# Edits to a minibinder against a GIY-YIG nuclease family protein

The target was a GIY-YIG nuclease family protein from Pseudomonadota.

Target sequence: MYVLKPGVKADPHRQWSLPDRIFFGYGACHILAGVFLDQPPLPGFYAERVIPAGSFLGYHVYLTNGVIAFDYHGYSILDRLLEHHKRVWSRQYDGWLCAIRRVDFNLLSTADLNKRQMRGPDQYLHDPIPRARRFIEQRDHANASAKALASA

Starting minibinder: MPEELVRALQAVGNELAQAFLDEARELAKTPKGEQLLESILASLRSGNPDQDDVLVDHFMKVAARRLGPGSASEADVRRVVARLKEQVR

Modelled complex:
């Protein structure tokens, strides 16, 4: 789990200059997921989100088919991703808890995203959609997903 | 112990609210439980609709543990959550 330096998200130039893994791991995970769903490289995937209680941090959006997940890490076993996420945030916050929900709104709609305190695609320094597209396209999805599944 | 949460649960006053109050009193015995209770109060005061889902999931688990599996419907728990939100505004 990455910890951003103070003020990075508030400065559009500093946020945009982050490496892709950090950019899509902090503040743009929903953009990556929305772009994946717009032109899915594999069938059977849908988006889910981790919603922490109250003031706890740890909000996250990822893709899954129920067995494996895709996010800024690439492909992984869903249960291991969620176990790791819970472990990291439980160390940060005593009593950390969350809900997990399938996404039922448009992950690329500024209006829908702003209701949930997420940035829309037009609220970054540059358009994150082609950036997310390139990040997704740099992999062989069939091979990467098979490797993640075999590691179980 | 968030006194406002206790008063809200007492004001709702039904079997579900009593189970939630018993849970809150147990949680209040530890610093971990107190942090969770403060976060629940923050969720109740949130304008973010996603926080209702977090509250409902939590309270469904409390109801199942304290009153038995299947003892409360999601709709019943959502009604209690709505009443709690009114009390802590």
């Amino acid at each position: 789990m990455y910890v951003l330096k103070p003020g990075v998200k508030a400065d559009p130039h500093r946020q945009w200059s982050l490496p892709d893994r950090i950019f899509f791991g902090y503040g743009a995970c929903h953009i990556l997921a929305g772009v994946f769903l717009d032109q899915p490289p594999l069938p059977g995937f849908y988006a889910e989100r981790v919603i922490p209680a109250g003031s706890f941090l740890g909000y996250h959006v990822y893709l899954t088919n129920g067995v494996i997940a895709f996010d800024y890490h690439g492909y992984s076993i869903l249960d291991r991703l969620l176990e790791h996420h819970k472990r990291v945030w439980s160390r940060q916050y005593d009593g950390w808890l969350c809900a997990i929900r399938r996404v039922d709104f448009n992950l690329l709609s500024t209006a829908d995203l702003n209701k949930r305190q997420m940035r829309g695609p037009d609220q970054y320094l540059h358009d994150p959609i082609p950036r997310a597209r390139r990040f997704i396209e740099q992999r062989d999805h069939a091979n990467a997903s098979a490797k993640a599944l075999a590691s179980a | 112990m968030p006194e406002e949460l206790v008063r809200a649960l007492q004001a709702v006053g039904n079997e579900l609210a009593q189970a939630f109050l018993d849970e809150a009193r147990e949680l209040a015995k530890t610093p971990k439980g107190e942090q969770l209770l403060e976060s629940i109060l923050a969720s109740l005061r949130s304008g973010n609709p996603d926080q209702d889902d977090v509250l409902v999931d939590h309270f469904m688990k409390v109801a199942a543990r304290r009153l038995g599996p299947g003892s409360a419907s999601e709709a019943d728990v959502r009604r209690v959550v709505a009443r709690l939100k009114e009390q802590v505004r």

Every structure and binding outcome below came from prediction, not measurement.

## S39A

Our model estimated that S39A boosted binding. In helix 3, Ser39 had hydrogen-bonded to the backbone of target Ala53 and rested against target Phe56. Alanine gave up the bond and packed against both residues, suggesting that a small nonpolar group suited this spot better than a hydroxyl. The candidate became the baseline.

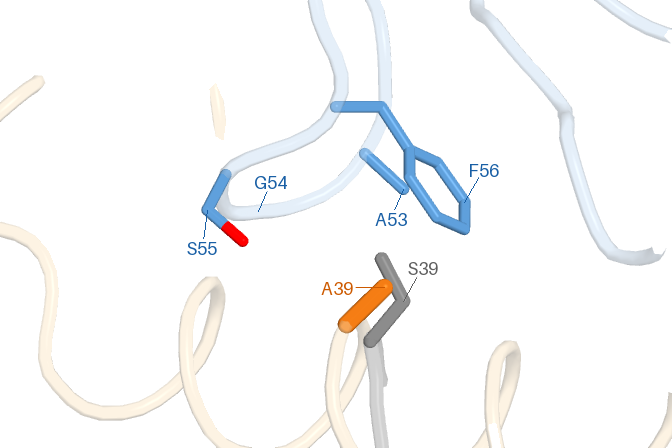
S39A beside target Ala53, Gly54, Ser55 and Phe56, with the old side chain gray, the new one orange and target residues blue. Dashes in these pictures mark polar contacts in a single prediction; the description keeps to bonds found in a majority of the models.

## Q35K and D53E

The predicted change for Q35K with D53E was an increase in binding. In helix 3, Gln35 had touched target Phe56 and Tyr93 and hydrogen-bonded to the backbone of target Asp94; lysine simply lay against Asp94. In helix 4, Glu53 kept the salt bridge to target Arg101 and added a backbone hydrogen bond to it. Binder Asn48 and Pro49 also gained contacts with target Arg116. This candidate could not separate the edits, and both were carried forward.

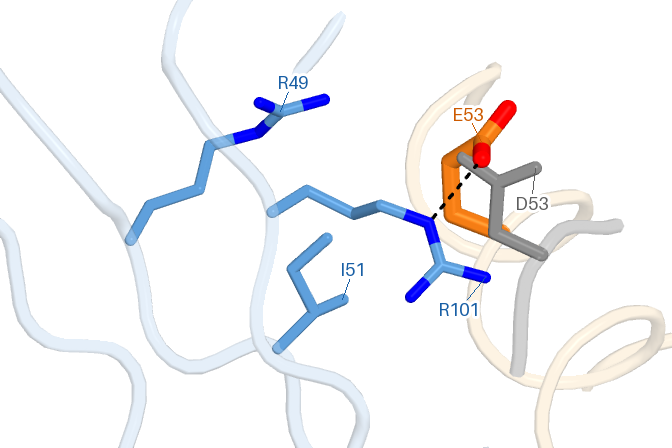
D53E with target Arg49, Ile51 and Arg101.

## K35N

Introducing K35N was predicted to leave binding about the same. Asparagine exchanged the lysine's packing against target Asp94 for a hydrogen bond to that residue's backbone, so a positive charge seemed dispensable here. The baseline kept Lys35.

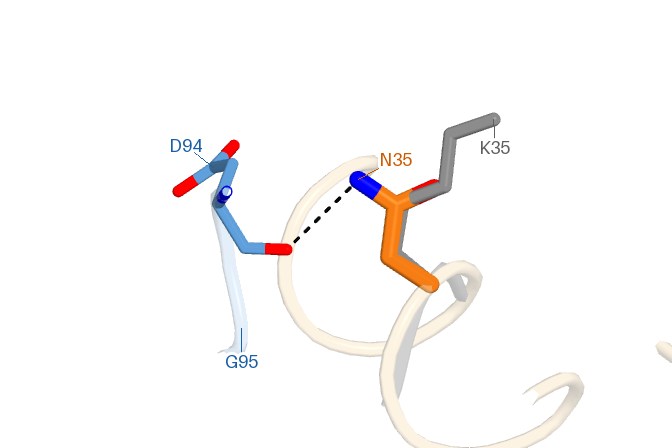
K35N with target Asp94 and Gly95.

## A39V

The call for A39V was that predicted binding was sharply down. Valine still met target Ala53 and Phe56, but binder Leu36 and His58 both lost contact with target Leu97. The bulkier, branched side chain may have kept the helices from settling closely against the target. Ala39 stayed.

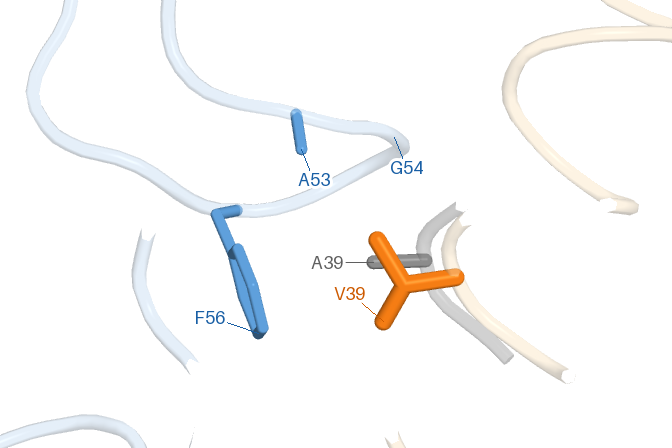
A39V with target Ala53, Gly54 and Phe56.

## N48D

Our model estimated that N48D diminished binding. From a binder loop, Asn48 had leaned on target Arg116 and hydrogen-bonded to its backbone. Aspartate made no lasting contact, and binder Pro49 lost target Lys115 and Arg116. Despite those nearby positive charges, the amide's ability to donate a hydrogen bond probably mattered more than a negative charge. Asn48 was retained.

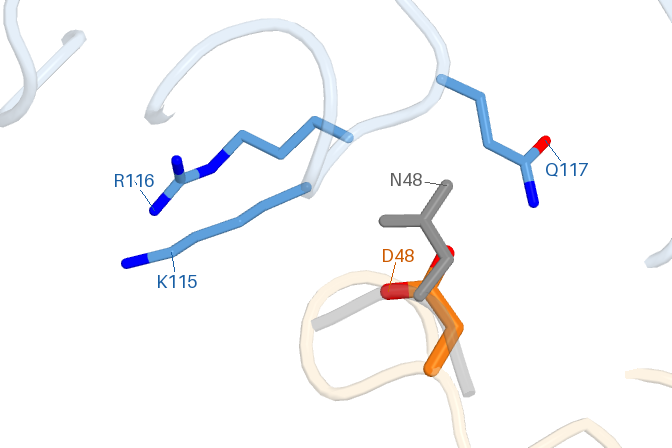
N48D with target Lys115, Arg116 and Gln117.

## A42L and D57Y

For A42L with D57Y, the computed change was a decrease in binding. In helix 3, Leu42 only grazed the target, much as alanine had. In helix 4, Tyr57 lay along target Cys98 through Arg101 but lacked the aspartate's salt bridge to Arg101, which now paired with binder Glu74. Binder Asn48 also lost target Arg116. The missing charge may have contributed, but neither edit was tested alone, and both were dropped.

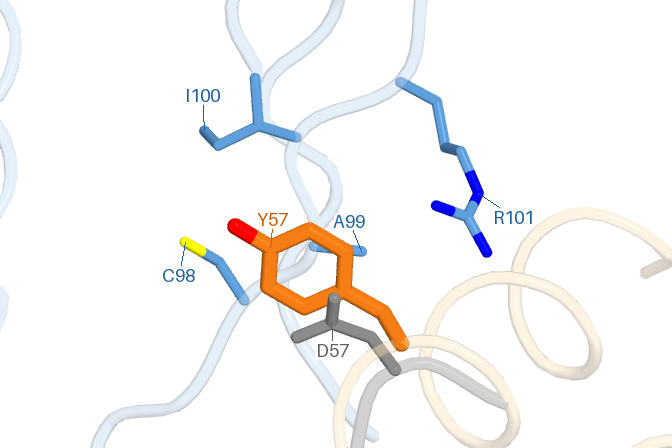
D57Y with target Cys98, Ala99, Ile100 and Arg101.

## S43N

Introducing S43N was predicted to lower binding greatly. Like serine, asparagine at this helix 3 position hydrogen-bonded to the backbone of target Gly54, and it also pressed against target Ala53. However, binder Ala39 lost its contact with Ala53, and binder Asn48 let go of target Arg116. The larger side chain plausibly shifted how the binder sat. The baseline kept Ser43.

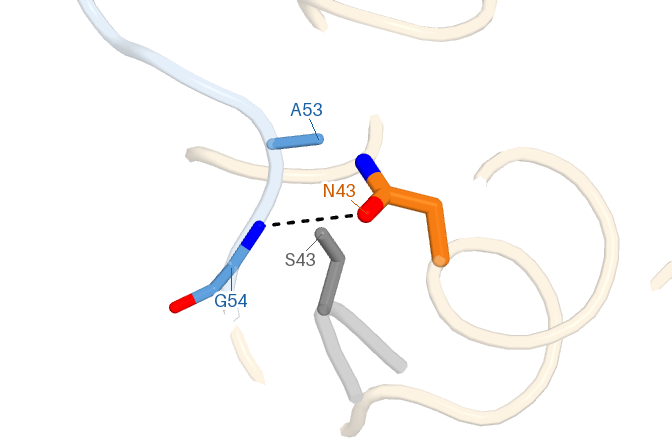
S43N with target Ala53 and Gly54.

## D50L

For D50L, the call was a steep fall in predicted binding. In helix 4, Asp50 had formed salt bridges with target Arg49 and Arg116, hydrogen-bonded to target Tyr59 and touched target Ile51. With leucine, the binder could not be placed reliably, probably because a hydrocarbon side chain could satisfy none of the polar partners. The edit was discarded.

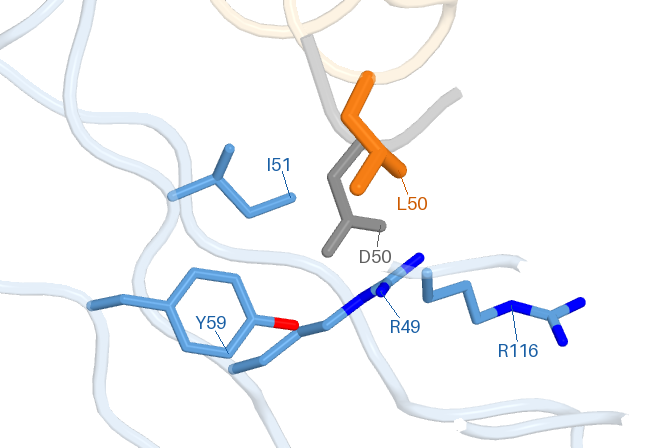
D50L with target Arg49, Ile51, Tyr59 and Arg116.

## A42E

Our model estimated that A42E strengthened binding. Ala42 had scarcely reached target Gly54. Glutamate packed against it and hydrogen-bonded to both the backbone and side chain of target Ser55. Its length and polar tip apparently let it engage a loop that alanine and leucine had only brushed. This candidate became the baseline.

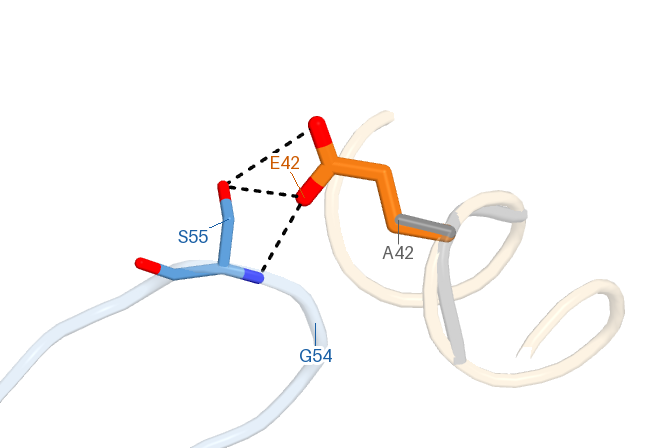
A42E with target Gly54 and Ser55.

## E42P

The predicted change for E42P was a large decrease in binding. Proline lost the hydrogen bonds to target Ser55 and only skimmed target Gly54, while binder Lys32 lost target Asp94. Because proline lacks a backbone amide hydrogen, it may also have distorted helix 3. Glu42 stayed.

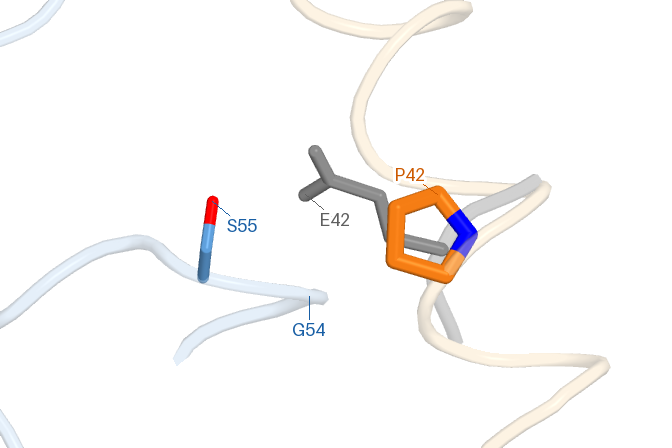
E42P with target Gly54 and Ser55.

## H58Y

Introducing H58Y was expected to leave binding essentially intact. In helix 4, tyrosine rested against target Leu97 as histidine had, suggesting that either ring could cover this nonpolar side chain. The edit was not adopted.

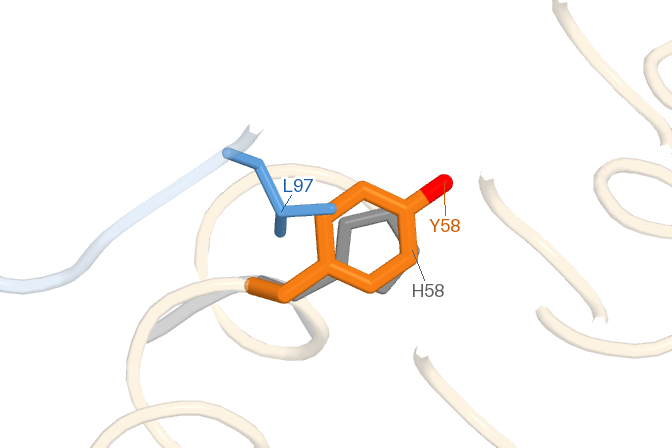
H58Y with target Leu97.

## A72I

The call for A72I was that predicted binding was roughly flat. Neither alanine nor isoleucine at this binder loop position made a persistent target contact, so the added bulk presumably had nothing to engage. The baseline was unchanged.

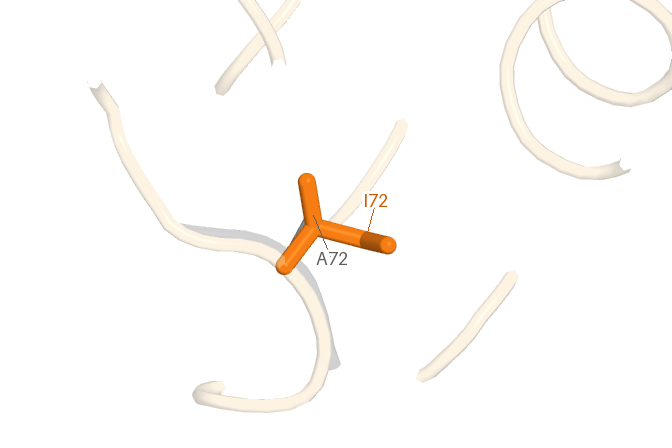
A72I, with no target residue close enough to be drawn.

## K32H

Our model estimated that K32H made little difference to binding. In helix 3, Lys32 had lain against target Asp94. Histidine touched both Asp94 and target Gly95, hydrogen-bonding to the former and to the backbone of the latter. The contacts did not explain why these additions brought no gain. Lys32 was retained.

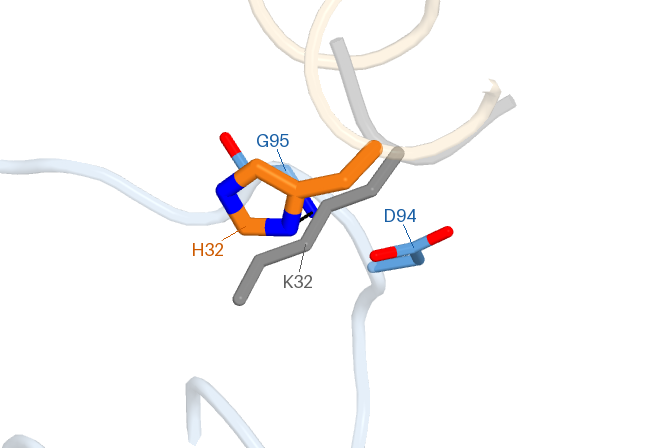
K32H with target Asp94 and Gly95.

## E38R and H58Y

For E38R with H58Y, the computed change in binding was negligible. Position 38 in helix 3 held no stable target contact with either charge, and Tyr58 again took histidine's place against target Leu97. Binder Lys35 gained a salt bridge to target Asp94 without evident benefit. Neither edit was carried forward.

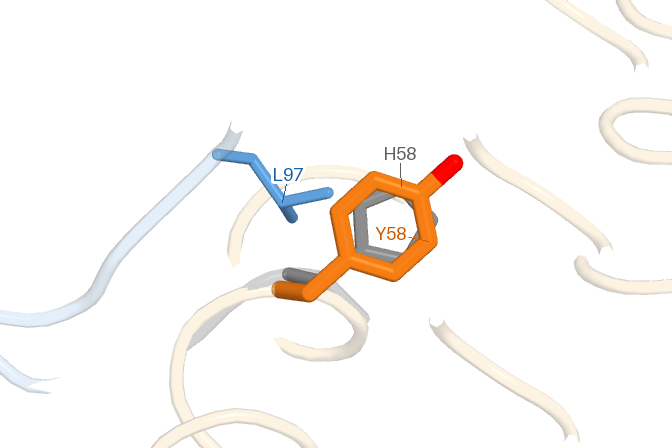
H58Y, from the paired candidate, with target Leu97.

## Q51S and D57S

Introducing Q51S with D57S, both in helix 4, was predicted to lower binding. Gln51 had hydrogen-bonded to the backbones of target Pro52 and Gly54, whereas the shorter serine found no lasting partner. Ser57 still touched target Ala99 but lost the salt bridge to target Arg101. Either loss, or both, could have been responsible, and a new backbone hydrogen bond between binder Ala39 and target Gly54 apparently did not compensate. Both edits were dropped.

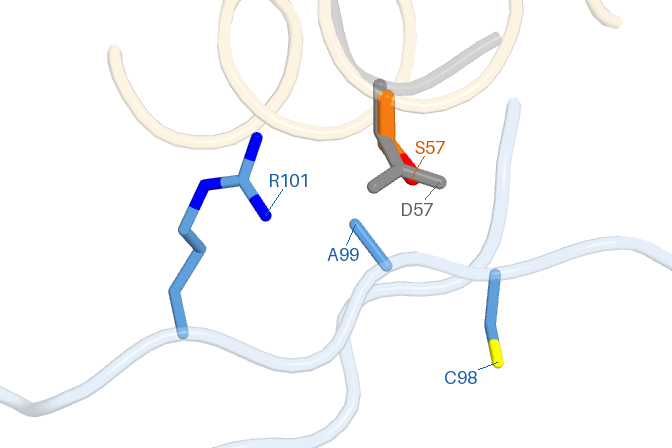
D57S with target Cys98, Ala99 and Arg101.

## D50E

For D50E, the call was that predicted binding was down. Glutamate preserved the salt bridges to target Arg49 and Arg116 and the hydrogen bond to target Tyr59, but no longer packed against that tyrosine. Binder Asn48 and Pro49 lost their packing against Arg116, and Pro49 also left target Lys115. The extra methylene may have pushed this binder segment outward. Asp50 stayed.

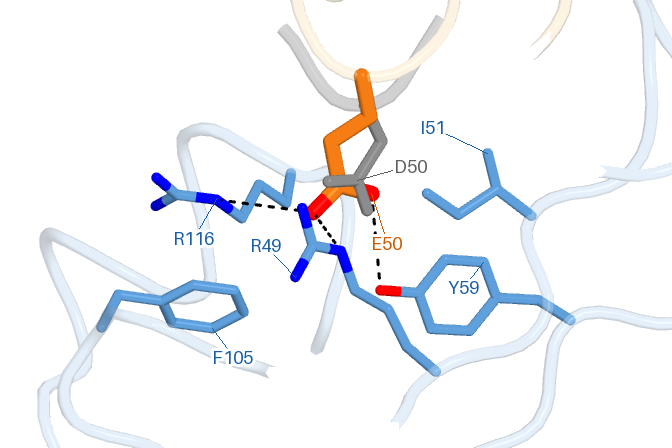
D50E with target Arg49, Ile51, Tyr59, Phe105 and Arg116.

## D50R

Our model estimated that D50R severely diminished binding. No reliable bound arrangement emerged. Where aspartate had bridged target Arg49 and Arg116, a long, positively charged side chain would probably have been both crowded and repelled. The baseline kept Asp50.

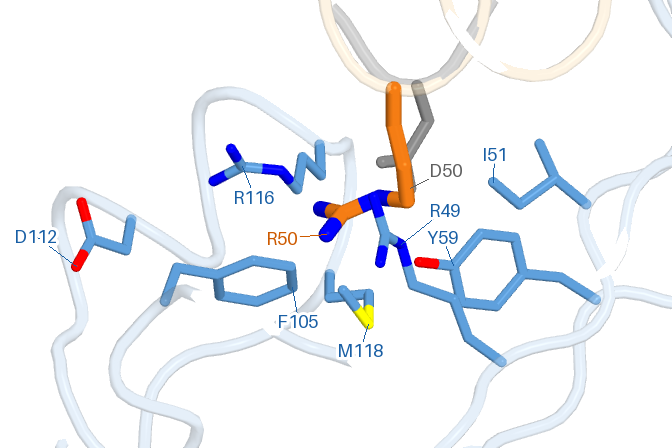
D50R laid onto the baseline's pose, with target residues including Arg49, Tyr59, Asp112 and Arg116.

## E53D

The predicted change for E53D was a decrease in binding. Aspartate retained the salt bridge to target Arg101 but lost the backbone hydrogen bond, and binder Asp50 lost its contacts with target Tyr59. This reversal isolated position 53 and suggested that glutamate's extra reach had contributed to the earlier gain from Q35K with D53E. Glu53 was retained.

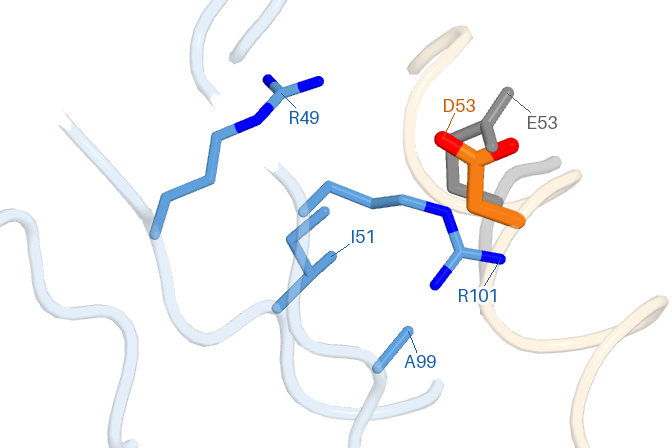
E53D with target Arg49, Ile51, Ala99 and Arg101.

## The final design: Q35K, S39A, A42E and D53E

The best design was the baseline established by A42E, which also carried Q35K, S39A and D53E. It was predicted to bind far better than the starting minibinder, and its interface was modelled with confidence.

Final sequence: MPEELVRALQAVGNELAQAFLDEARELAKTPKGEKLLEAILESLRSGNPDQDEVLVDHFMKVAARRLGPGSASEADVRRVVARLKEQVR

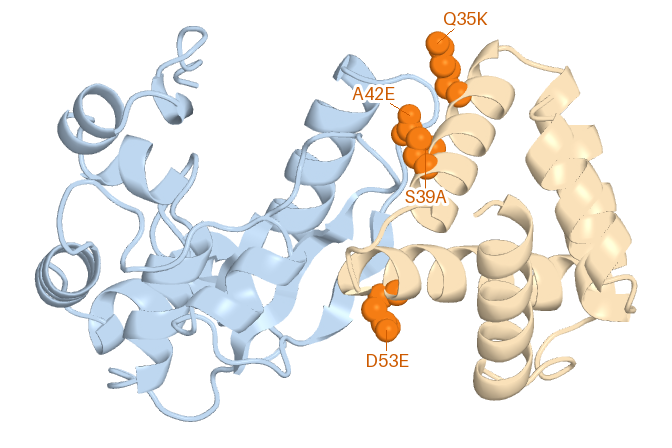
The whole final complex, with the target pale blue, the binder pale orange and side chains that differ from the start as orange spheres.

## What this target wanted from a binder

The predictions favored acidic side chains of particular lengths on helix 4. Binder position 50 was best as aspartate, joining target Arg49, Tyr59 and Arg116, whereas position 53 was better as glutamate, facing target Arg101. Binder Gln51 and Asp57 appeared worth keeping, although they were only edited in pairs. In the preceding loop, asparagine at 48 was preferred to aspartate.

On helix 3, facing the target loop from Ala53 to Phe56, the predictions favored small residues, alanine at 39 and serine at 43, with glutamate at 42 to reach target Ser55. Binder positions 32, 35, 38, 58 and 72 tolerated the alternatives tried.

The changes they most strongly disfavored were a nonpolar or positive side chain at binder position 50, added bulk at 39 or 43, and proline at 42.